The starting design is a 94-residue minibinder that rests its second helix and first strand against an HPr family phosphocarrier protein from Eubacteriales.

Target sequence: MFNIPITITNQKEIMDVFEIFTKFPHETIMIKNGDIAIDGHSIMGFFSLDINKPVELVLNSEPTESFTNALSKYMVAA

Starting binder sequence: MKKLSLDEIIEEVAKLGPDPIQLKGLRNLLTFLIEEHPEDIEVTEKPSSLTGKGRGSYSKSLKYDPKEKSYLFEVEAEGKSIKFKLKNGIFVIL

The predicted pose of the binder on its target:
């Protein structure tokens, strides 16, 4: 299980990240946001995110370079 | 034809029984569409298992009709469904 913390600052970025995930339909992605877990491929789930709480991606397998590069803008370095 | 506000359409969808997380997501999504008006959106998603147990499973579709300049939504849960259209901040159940 691989955890990737990310930062999303507004609703526009929510949609942008969702569109990135649509390009990796075979990846099993869960999003932890406070006390809830959201399916990374659910648009209504994405729009339920509270951007004032930590957002963490949870993958079943090691993320590919393609996936990491696509999300690099949103990844937390520290 | 009955014209509904955002609050009113959320009340109508709530009658289908989706969980509070799904309703929050729907309200936020509809607000985003009203404010940003994206013209290249088409989404069809399978029922979510966000709680991991299959309860309250809902299928949703959303697409923008560029000819009518409106969004068409369908929300289906447990054999019940609602279709509605969003144009110019106004909702109409179909």
């Amino acid at each position: 299980m691989f955890n990737i913390p990310i930062t999303i600052t507004n609703q526009k970025e929510i949609m942008d990240v969702f569109e990135i995930f649509t390009k990796f339909p075979h990846e099993t992605i869960m999003i932890k946001n406070g006390d809830i877990a959201i399916d990374g491929h659910s648009i209504m789930g994405f729009f339920s995110l509270d951007i004032n709480k930590p957002v963490e991606l949870v993958l079943n397998s090691e993320p590919t370079e393609s996936f990491t590069n696509a999300l690099s803008k949103y990844m937390v370095a520290a | 034809m009955k014209k509904l506000s955002l609050d009113e359409i959320i009340e109508e969808v709530a009658k289908l029984g989706p969980d509070p997380i799904q309703l929050k997501g729907l309200r936020n999504l509809l607000t985003f569409l009203i404010e940003e008006h994206p013209e290249d959106i088409e989404v069809t998603e399978k029922p979510s298992s966000l709680t991991g147990k299959g309860r309250g499973s809902y299928s949703k579709s959303l697409k923008y009709d560029p000819k009518e300049k409106s969004y068409l939504f369908e929300v289906e849960a447990e054999g019940k469904s609602i279709k509605f259209k969003l144009k110019n901040g106004i909702f109409v159940i179909l």

Every structure here is computed, so each effect on binding is a prediction, not a measurement.

Along the binder's second helix, I21 meets target I36, L26 meets target M44, L29 lies against target I43 and F47, and F32 covers target Q11, M15 and F47. Binder K24 and N28 hydrogen-bond to the target backbone at S48 and F47, respectively. On the first strand, I41 meets target M15, V43 meets target F18 and I43, and E45 hydrogen-bonds to target S42 and the backbone of I43. Elsewhere, binder L50 reaches target D39, K60 leans on target M44, and D40 sits near the like charge of target E19.

Each mutant is built on the working design, the best binder so far, and compared with it. Substitutions always refer to the binder.

Q: Helix residue L29 lies against target I43 and F47, and the binder's loop residue S48 grazes target D39. With L29M and S48L, would binding get stronger?

A: No, it is predicted to weaken greatly. The mutant cannot be placed reliably on the target, so there are no contacts to tell us which substitution is responsible.

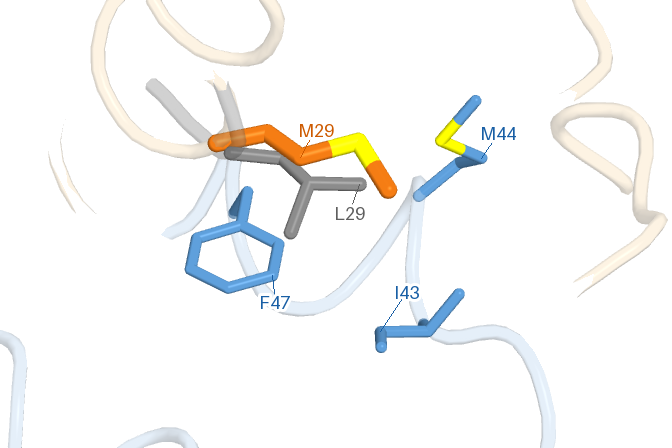
L29M is shown beside target I43, M44 and F47, with the old side chain gray, the new one orange and target residues blue. Each close-up shows one of several predicted models, with close polar atoms joined by dashes; only those that persist from model to model count as bonds in the text.

Q: In the same helix, I21 meets target I36, while G25 lightly brushes target M44, F47 and S48. What should we expect from I21L with G25I?

A: Binding is likely much impaired, and no dependable pose emerges. Glycine has no side chain, so isoleucine may intrude where the helix needs to approach closely.

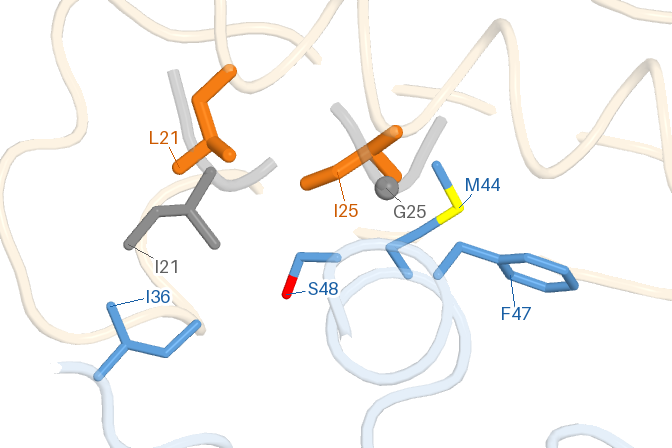
G25I and I21L are shown with target I36, M44, F47 and S48.

Q: F32 covers target Q11, M15 and F47, and strand residue V43 meets target F18 and I43. What verdict would you give F32L with V43Y?

A: Neutral; predicted binding is flat. L32 keeps target M15 and F47 but loses Q11, while Y43 keeps valine's partners and hydrogen-bonds to the backbone of target H41. The pose shifts: binder Q22 and Y58 settle against target M44, K60 bonds to target S42, and E45 loses its backbone bond. Gains may offset losses, and neither substitution is kept.

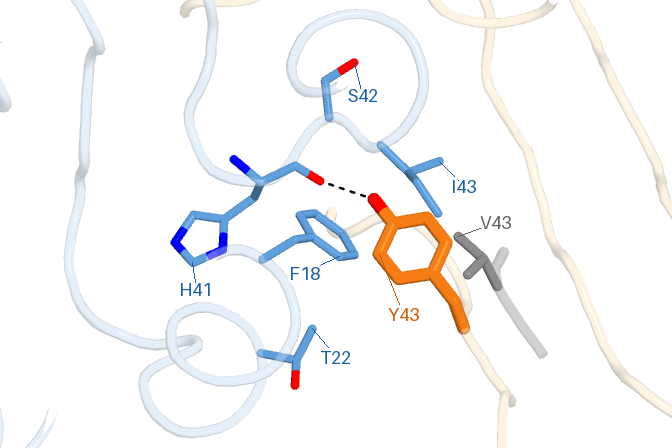
V43Y is shown among target F18, T22, H41, S42 and I43.

Q: G25 skims target M44, F47 and S48, and strand residue I41 rests on target M15. Would G25E with I41L strengthen binding?

A: No, modelled binding falls sharply, leaving the binder's placement uncertain. A charged side chain plausibly fits poorly in a tight, largely nonpolar spot, though I41L may contribute.

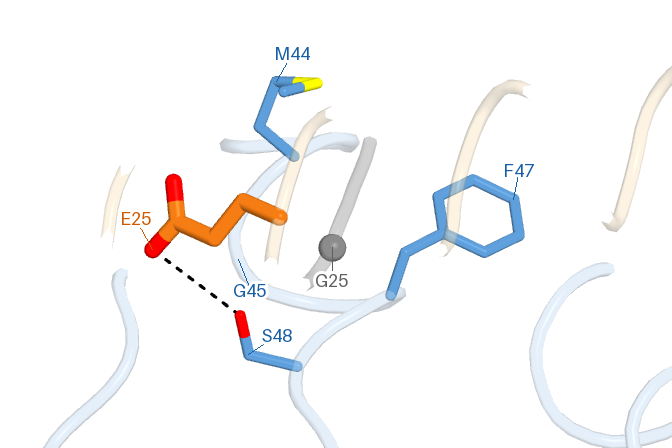
G25E is shown beside target M44, G45, F47 and S48.

Q: Helix residue Q22 just reaches target M44, and Y58, on the second strand, has no lasting contact. How should Q22M with Y58R compare with the working design?

A: Binding is likely much improved, and both substitutions are carried forward. M22 lies against target M44 and G45, while R58 brushes target M44 and binder K60 leaves it. Methionine's flexible, nonpolar chain probably suits this patch better than glutamine's amide, but its effect cannot be separated from the arginine's.

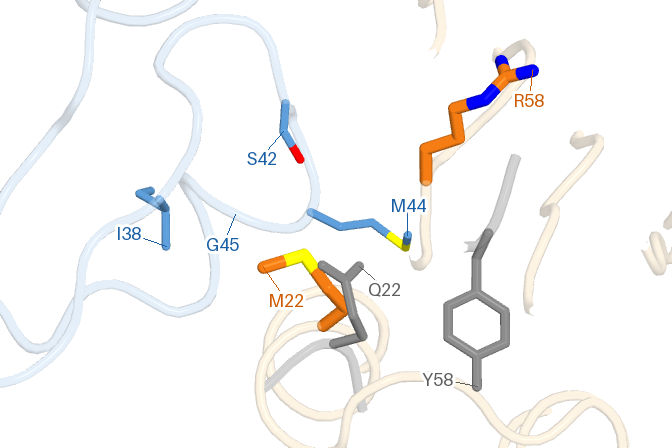
Q22M and Y58R are shown with target I38, S42, M44 and G45.

Q: G25 lies close to target M44, F47 and S48; a turn later, L29 meets target I43 and F47. What is your verdict on G25M with L29V?

A: Unfavourable; computed binding drops steeply, with no trustworthy arrangement of the complex. Methionine may crowd the target, while valine has less reach than leucine and suits helices less well.

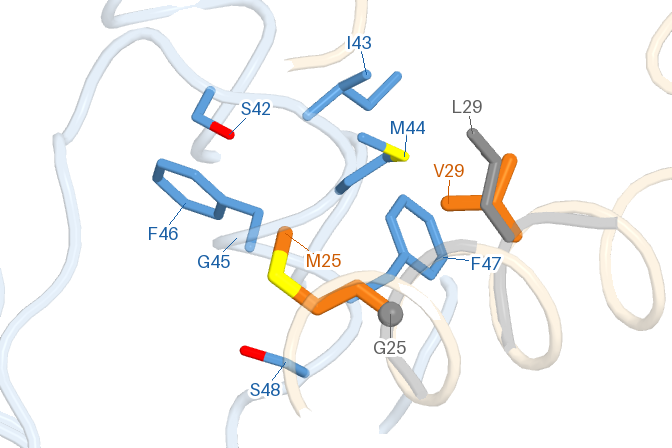
G25M and L29V are laid onto the earlier design's pose, beside target residues S42 through S48.

Q: Loop residue L50 now touches target M30 and D39, and R58 grazes target M44. If the binder carried L50M and R58E, would it bind more strongly?

A: No, binding is predicted to weaken instead. M50 lies against target T28, I29 and M30, leaving D39. E58 makes no steady contact, and binder K60 returns to target M44. Either the loop's changed contacts or the charge reversal could be the cost.

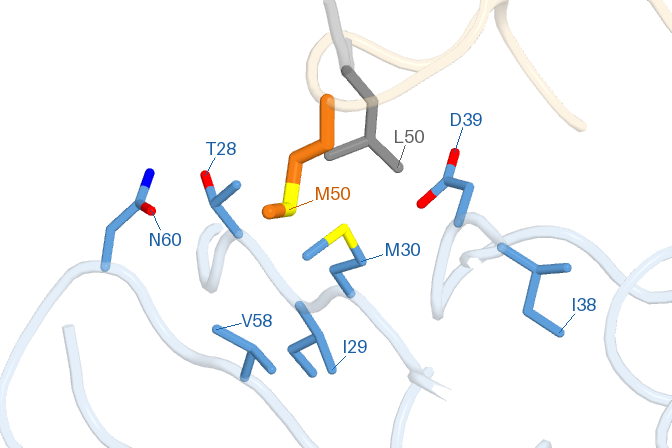
L50M is shown with target residues including T28, I29, M30 and D39.

Q: L29 sits against target I43 and F47, with R58 at the edge of target M44. What outcome do you expect for L29M with R58L?

A: Binding is likely much impaired. M29 trades target I43 for M44, and L58 falls out of contact. Binder M22 loses target M44 and G45, and F32 loses target Q11, although E45 gains hydrogen bonds. Both mutants carrying L29M fare badly, suggesting that leucine's branched shape matters.

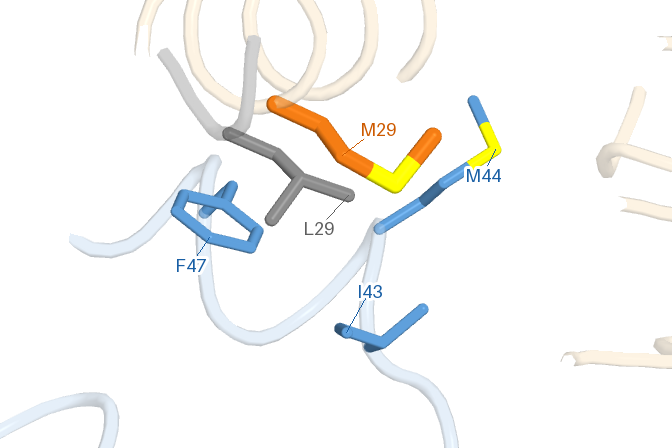
L29M is shown against target I43, M44 and F47.

Q: L50 contacts target M30 and D39, while S59, on the second strand, hardly reaches target I43 and M44. How would you judge L50I with S59M?

A: Favourable; predicted binding goes up, and both join the working design. I50 keeps leucine's partners, and M59 rests on target I43. Added nonpolar contact there is a plausible reason, though neither substitution is tested alone.

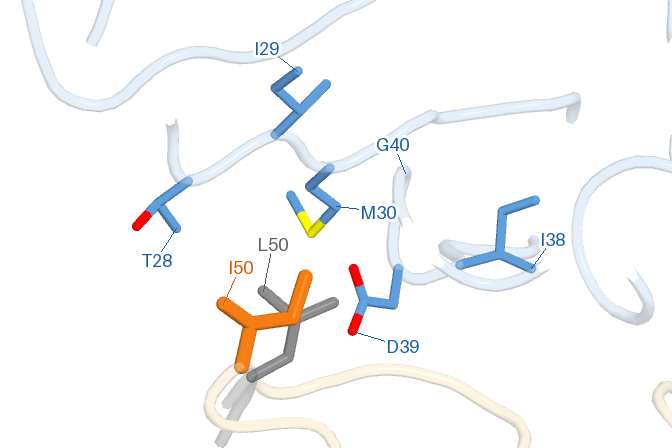
L50I is shown with target T28, I29, M30, I38, D39 and G40.

Q: F32 now spans target Q11, K12, M15 and F47. E45 touches target S42 and bonds to the backbone of target I43. Would F32D with E45D tighten binding?

A: No, the prediction is far weaker binding. D32 retains only target F47, whereas D45 preserves glutamate's contacts. Binder K46 gains a bond to the backbone of target P25, and D40 is no longer near target E19, but apparently neither makes up for replacing a broad ring with a small charge.

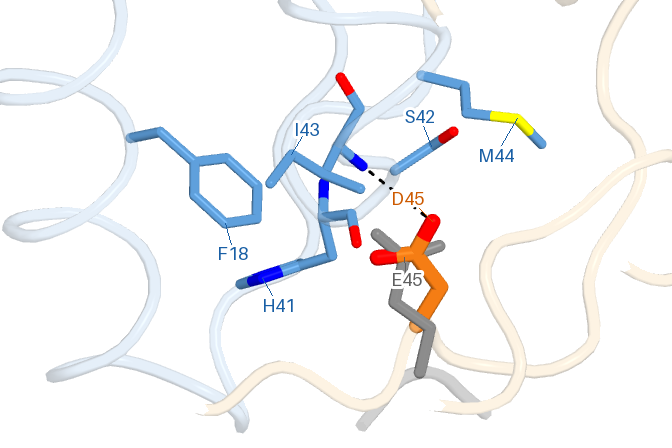
E45D is shown with target F18, H41, S42, I43 and M44.

Q: Helix residue K24 now only grazes target S48, and F32 covers target Q11, K12, M15 and F47. Where should K24L with F32Y leave binding?

A: Likely comparable to the working design, which stays unchanged. Y32 keeps all but target K12, L24 skims target F47 and S48, and binder I21 gains target S48. Tyrosine's ring seems to do much the same job as phenylalanine's.

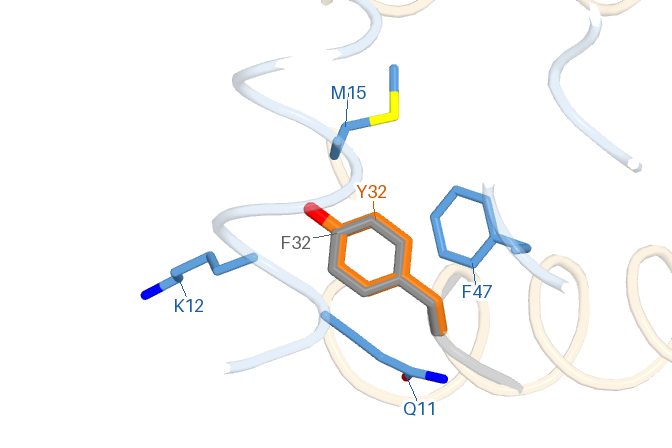
F32Y is shown against target Q11, K12, M15 and F47.

Q: E45 engages target S42 and the I43 backbone, and I50 rests on target M30 and D39. What verdict fits E45D with I50G?

A: Unfavourable; modelled binding goes down. D45 keeps the backbone bond, but G50 loses touch with the target. The missing side chain, perhaps with a floppier loop, is the likelier cause.

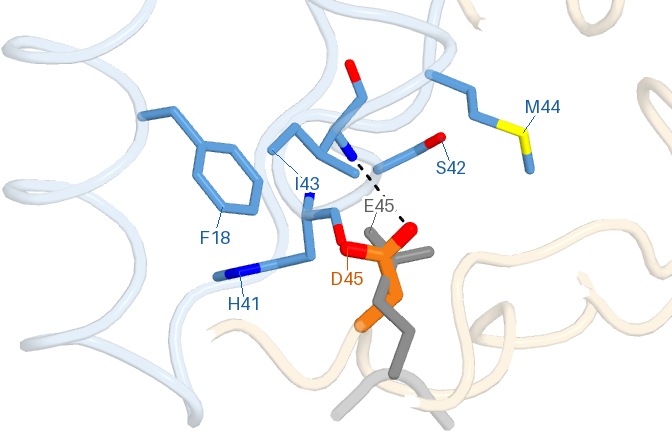
E45D is shown near target F18, H41, S42, I43 and M44.

Q: D7, in the first helix, has no regular target partner, and G25 brushes target M44, F47 and S48. Would D7K with G25A make binding stronger?

A: No, it is expected to be much weaker, and the pose is unresolved. Since D7 lies outside the interface, even a methyl group at position 25 may be too much, though the charge reversal cannot be ruled out.

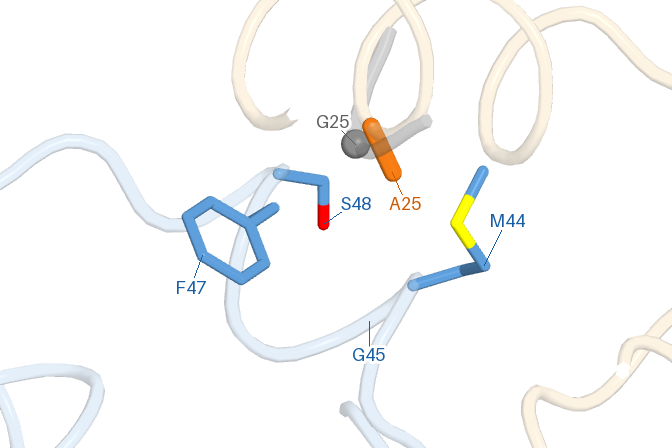
G25A is shown beside target M44, G45, F47 and S48.

Q: F32 lies across target Q11, K12, M15 and F47, and E45 holds target S42 and the I43 backbone. What do you expect of F32V with E45D?

A: Binding is likely much impaired. V32 reaches only target F47, D45 keeps its contacts, and binder K46 again bonds to the backbone of target P25. Valine is nonpolar, so position 32 appears to need reach as well as hydrophobicity.

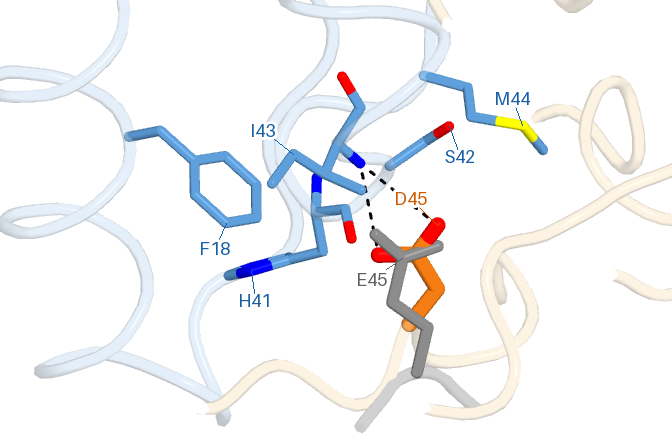
E45D is shown alongside target F18, H41, S42, I43 and M44.

Q: V43 meets target F18 and I43, and E45 engages target S42 and the I43 backbone. What is your verdict on V43L with E45Y?

A: Unfavourable; computed binding declines. L43 keeps valine's partners, but Y45 disengages. Binder I41 loses target M15, while M59 gains target M44. Losing the carboxylate, a good acceptor for backbone NH groups, probably matters.

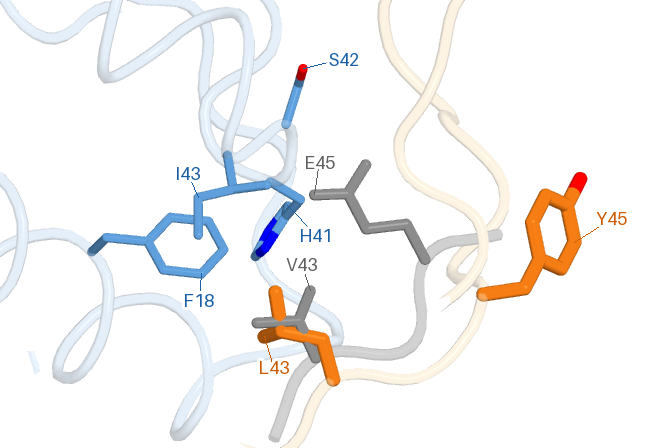
E45Y and V43L are shown with target F18, H41, S42 and I43.

Q: K24 skims target S48, and loop residue G52 has no persistent contact. If the binder carried K24T and G52M, would binding strengthen?

A: No, it is predicted to stay about the same, and neither is kept. T24 falls out of contact, while M52 spreads over target M30, A37, I38 and D39. The contacts do not explain why this added surface brings no gain.

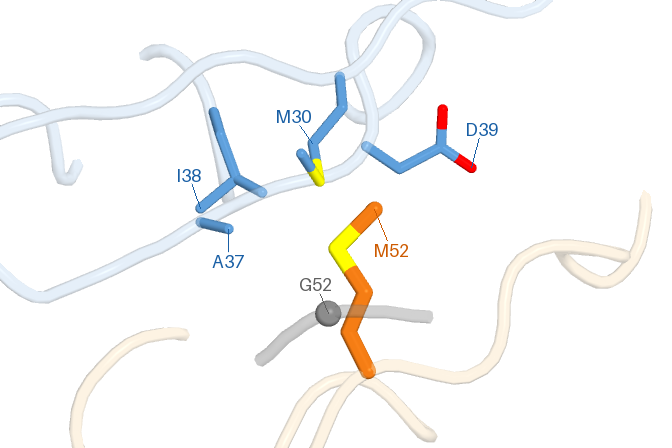
G52M is shown with target M30, A37, I38 and D39.

Q: G25 lightly touches target M44, F47 and S48, and R58 grazes target M44. How should G25V with R58Y fare?

A: Binding is likely much impaired. V25 presses against glycine's target neighbours, and Y58 makes no lasting contact. Binder E45 and M59 gain contacts, but I21 loses target I36, M22 loses target G45, and N28 loses its bond to the target F47 backbone. Valine seems to wedge the helix away.

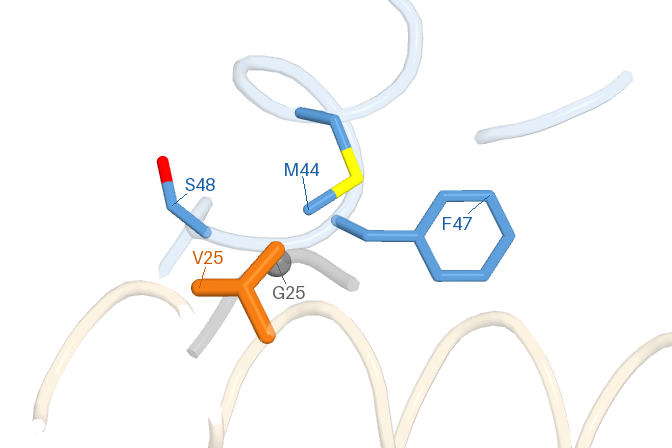
G25V is shown against target M44, F47 and S48.

Q: I21 rests on target I36, and K24 just reaches target S48. How would you judge I21L with K24H?

A: Neutral; expected binding is flat, and the working design stands. L21 keeps target I36, and both new residues contact target S48. That I21L is tolerated here points to G25I as the trouble in their earlier pairing.

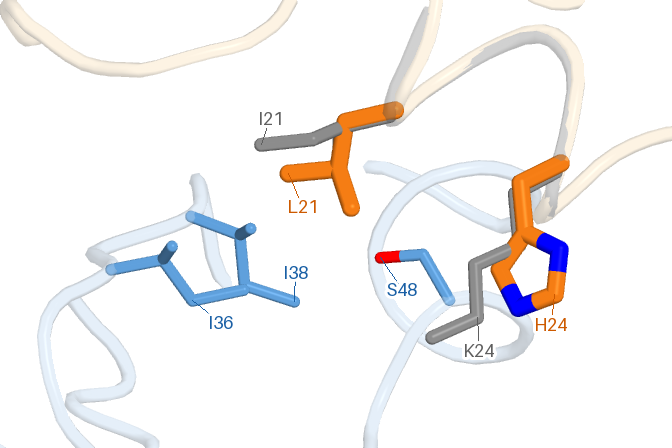
I21L and K24H are shown with target I36, I38 and S48.

Q: L29 lies against target I43 and F47, and R58 brushes target M44. Would L29W with R58I give stronger binding?

A: No, predicted binding weakens greatly. W29 touches target I43, M44 and F47, and I58 meets target M44, while binder V75 loses it. The contacts alone do not explain so large a fall; tryptophan may be too bulky, or losing arginine may be costly.

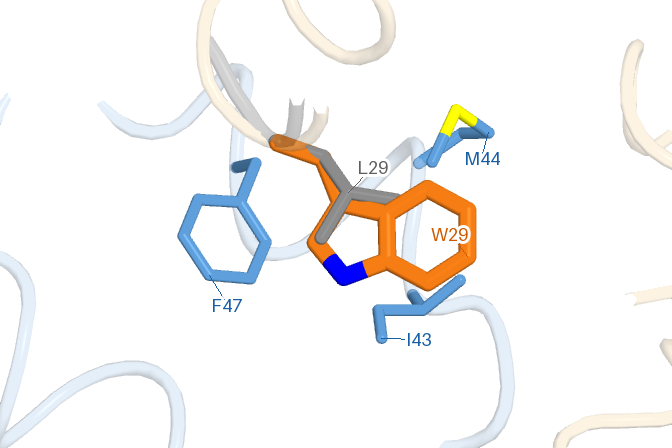
L29W is shown beside target I43, M44 and F47.

The best design overall carries Q22M, L50I, Y58R and S59M. It is predicted to bind far better than the starting design, and its interface is modelled with confidence.

Final binder sequence: MKKLSLDEIIEEVAKLGPDPIMLKGLRNLLTFLIEEHPEDIEVTEKPSSITGKGRGSRMKSLKYDPKEKSYLFEVEAEGKSIKFKLKNGIFVIL

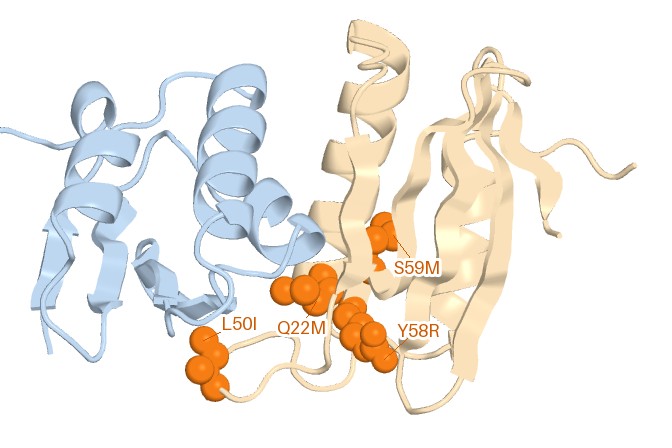
The final complex is shown with the target pale blue, the binder pale orange and the side chains that differ from the start as orange spheres.

The predictions favour a binder that covers target I43, M44 and F47 with a close-fitting helix and nonpolar side chains. In that helix they favour glycine at 25, leucine at 29 and a large nonpolar residue at 32, where leucine and tyrosine appear tolerable in place of phenylalanine. Methionines at 22 and 59 extend the coverage, though their gains come jointly with arginine at 58 and isoleucine at 50. Every mutant that removes that arginine does worse, always alongside another substitution, and its slight contact does not explain why.

Around this core, the favoured design keeps binder N28 and an acidic residue at 45 hydrogen-bonded to the target backbone, nonpolar residues at 41 and 43 against target M15 and F18, and a branched side chain at 50 on target M30 and D39. Binder positions 21, 24 and 52 look more forgiving. The predictions argue against any side chain at 25, a reshaped one at 29, a short one at 32, tyrosine at 45 and glycine at 50.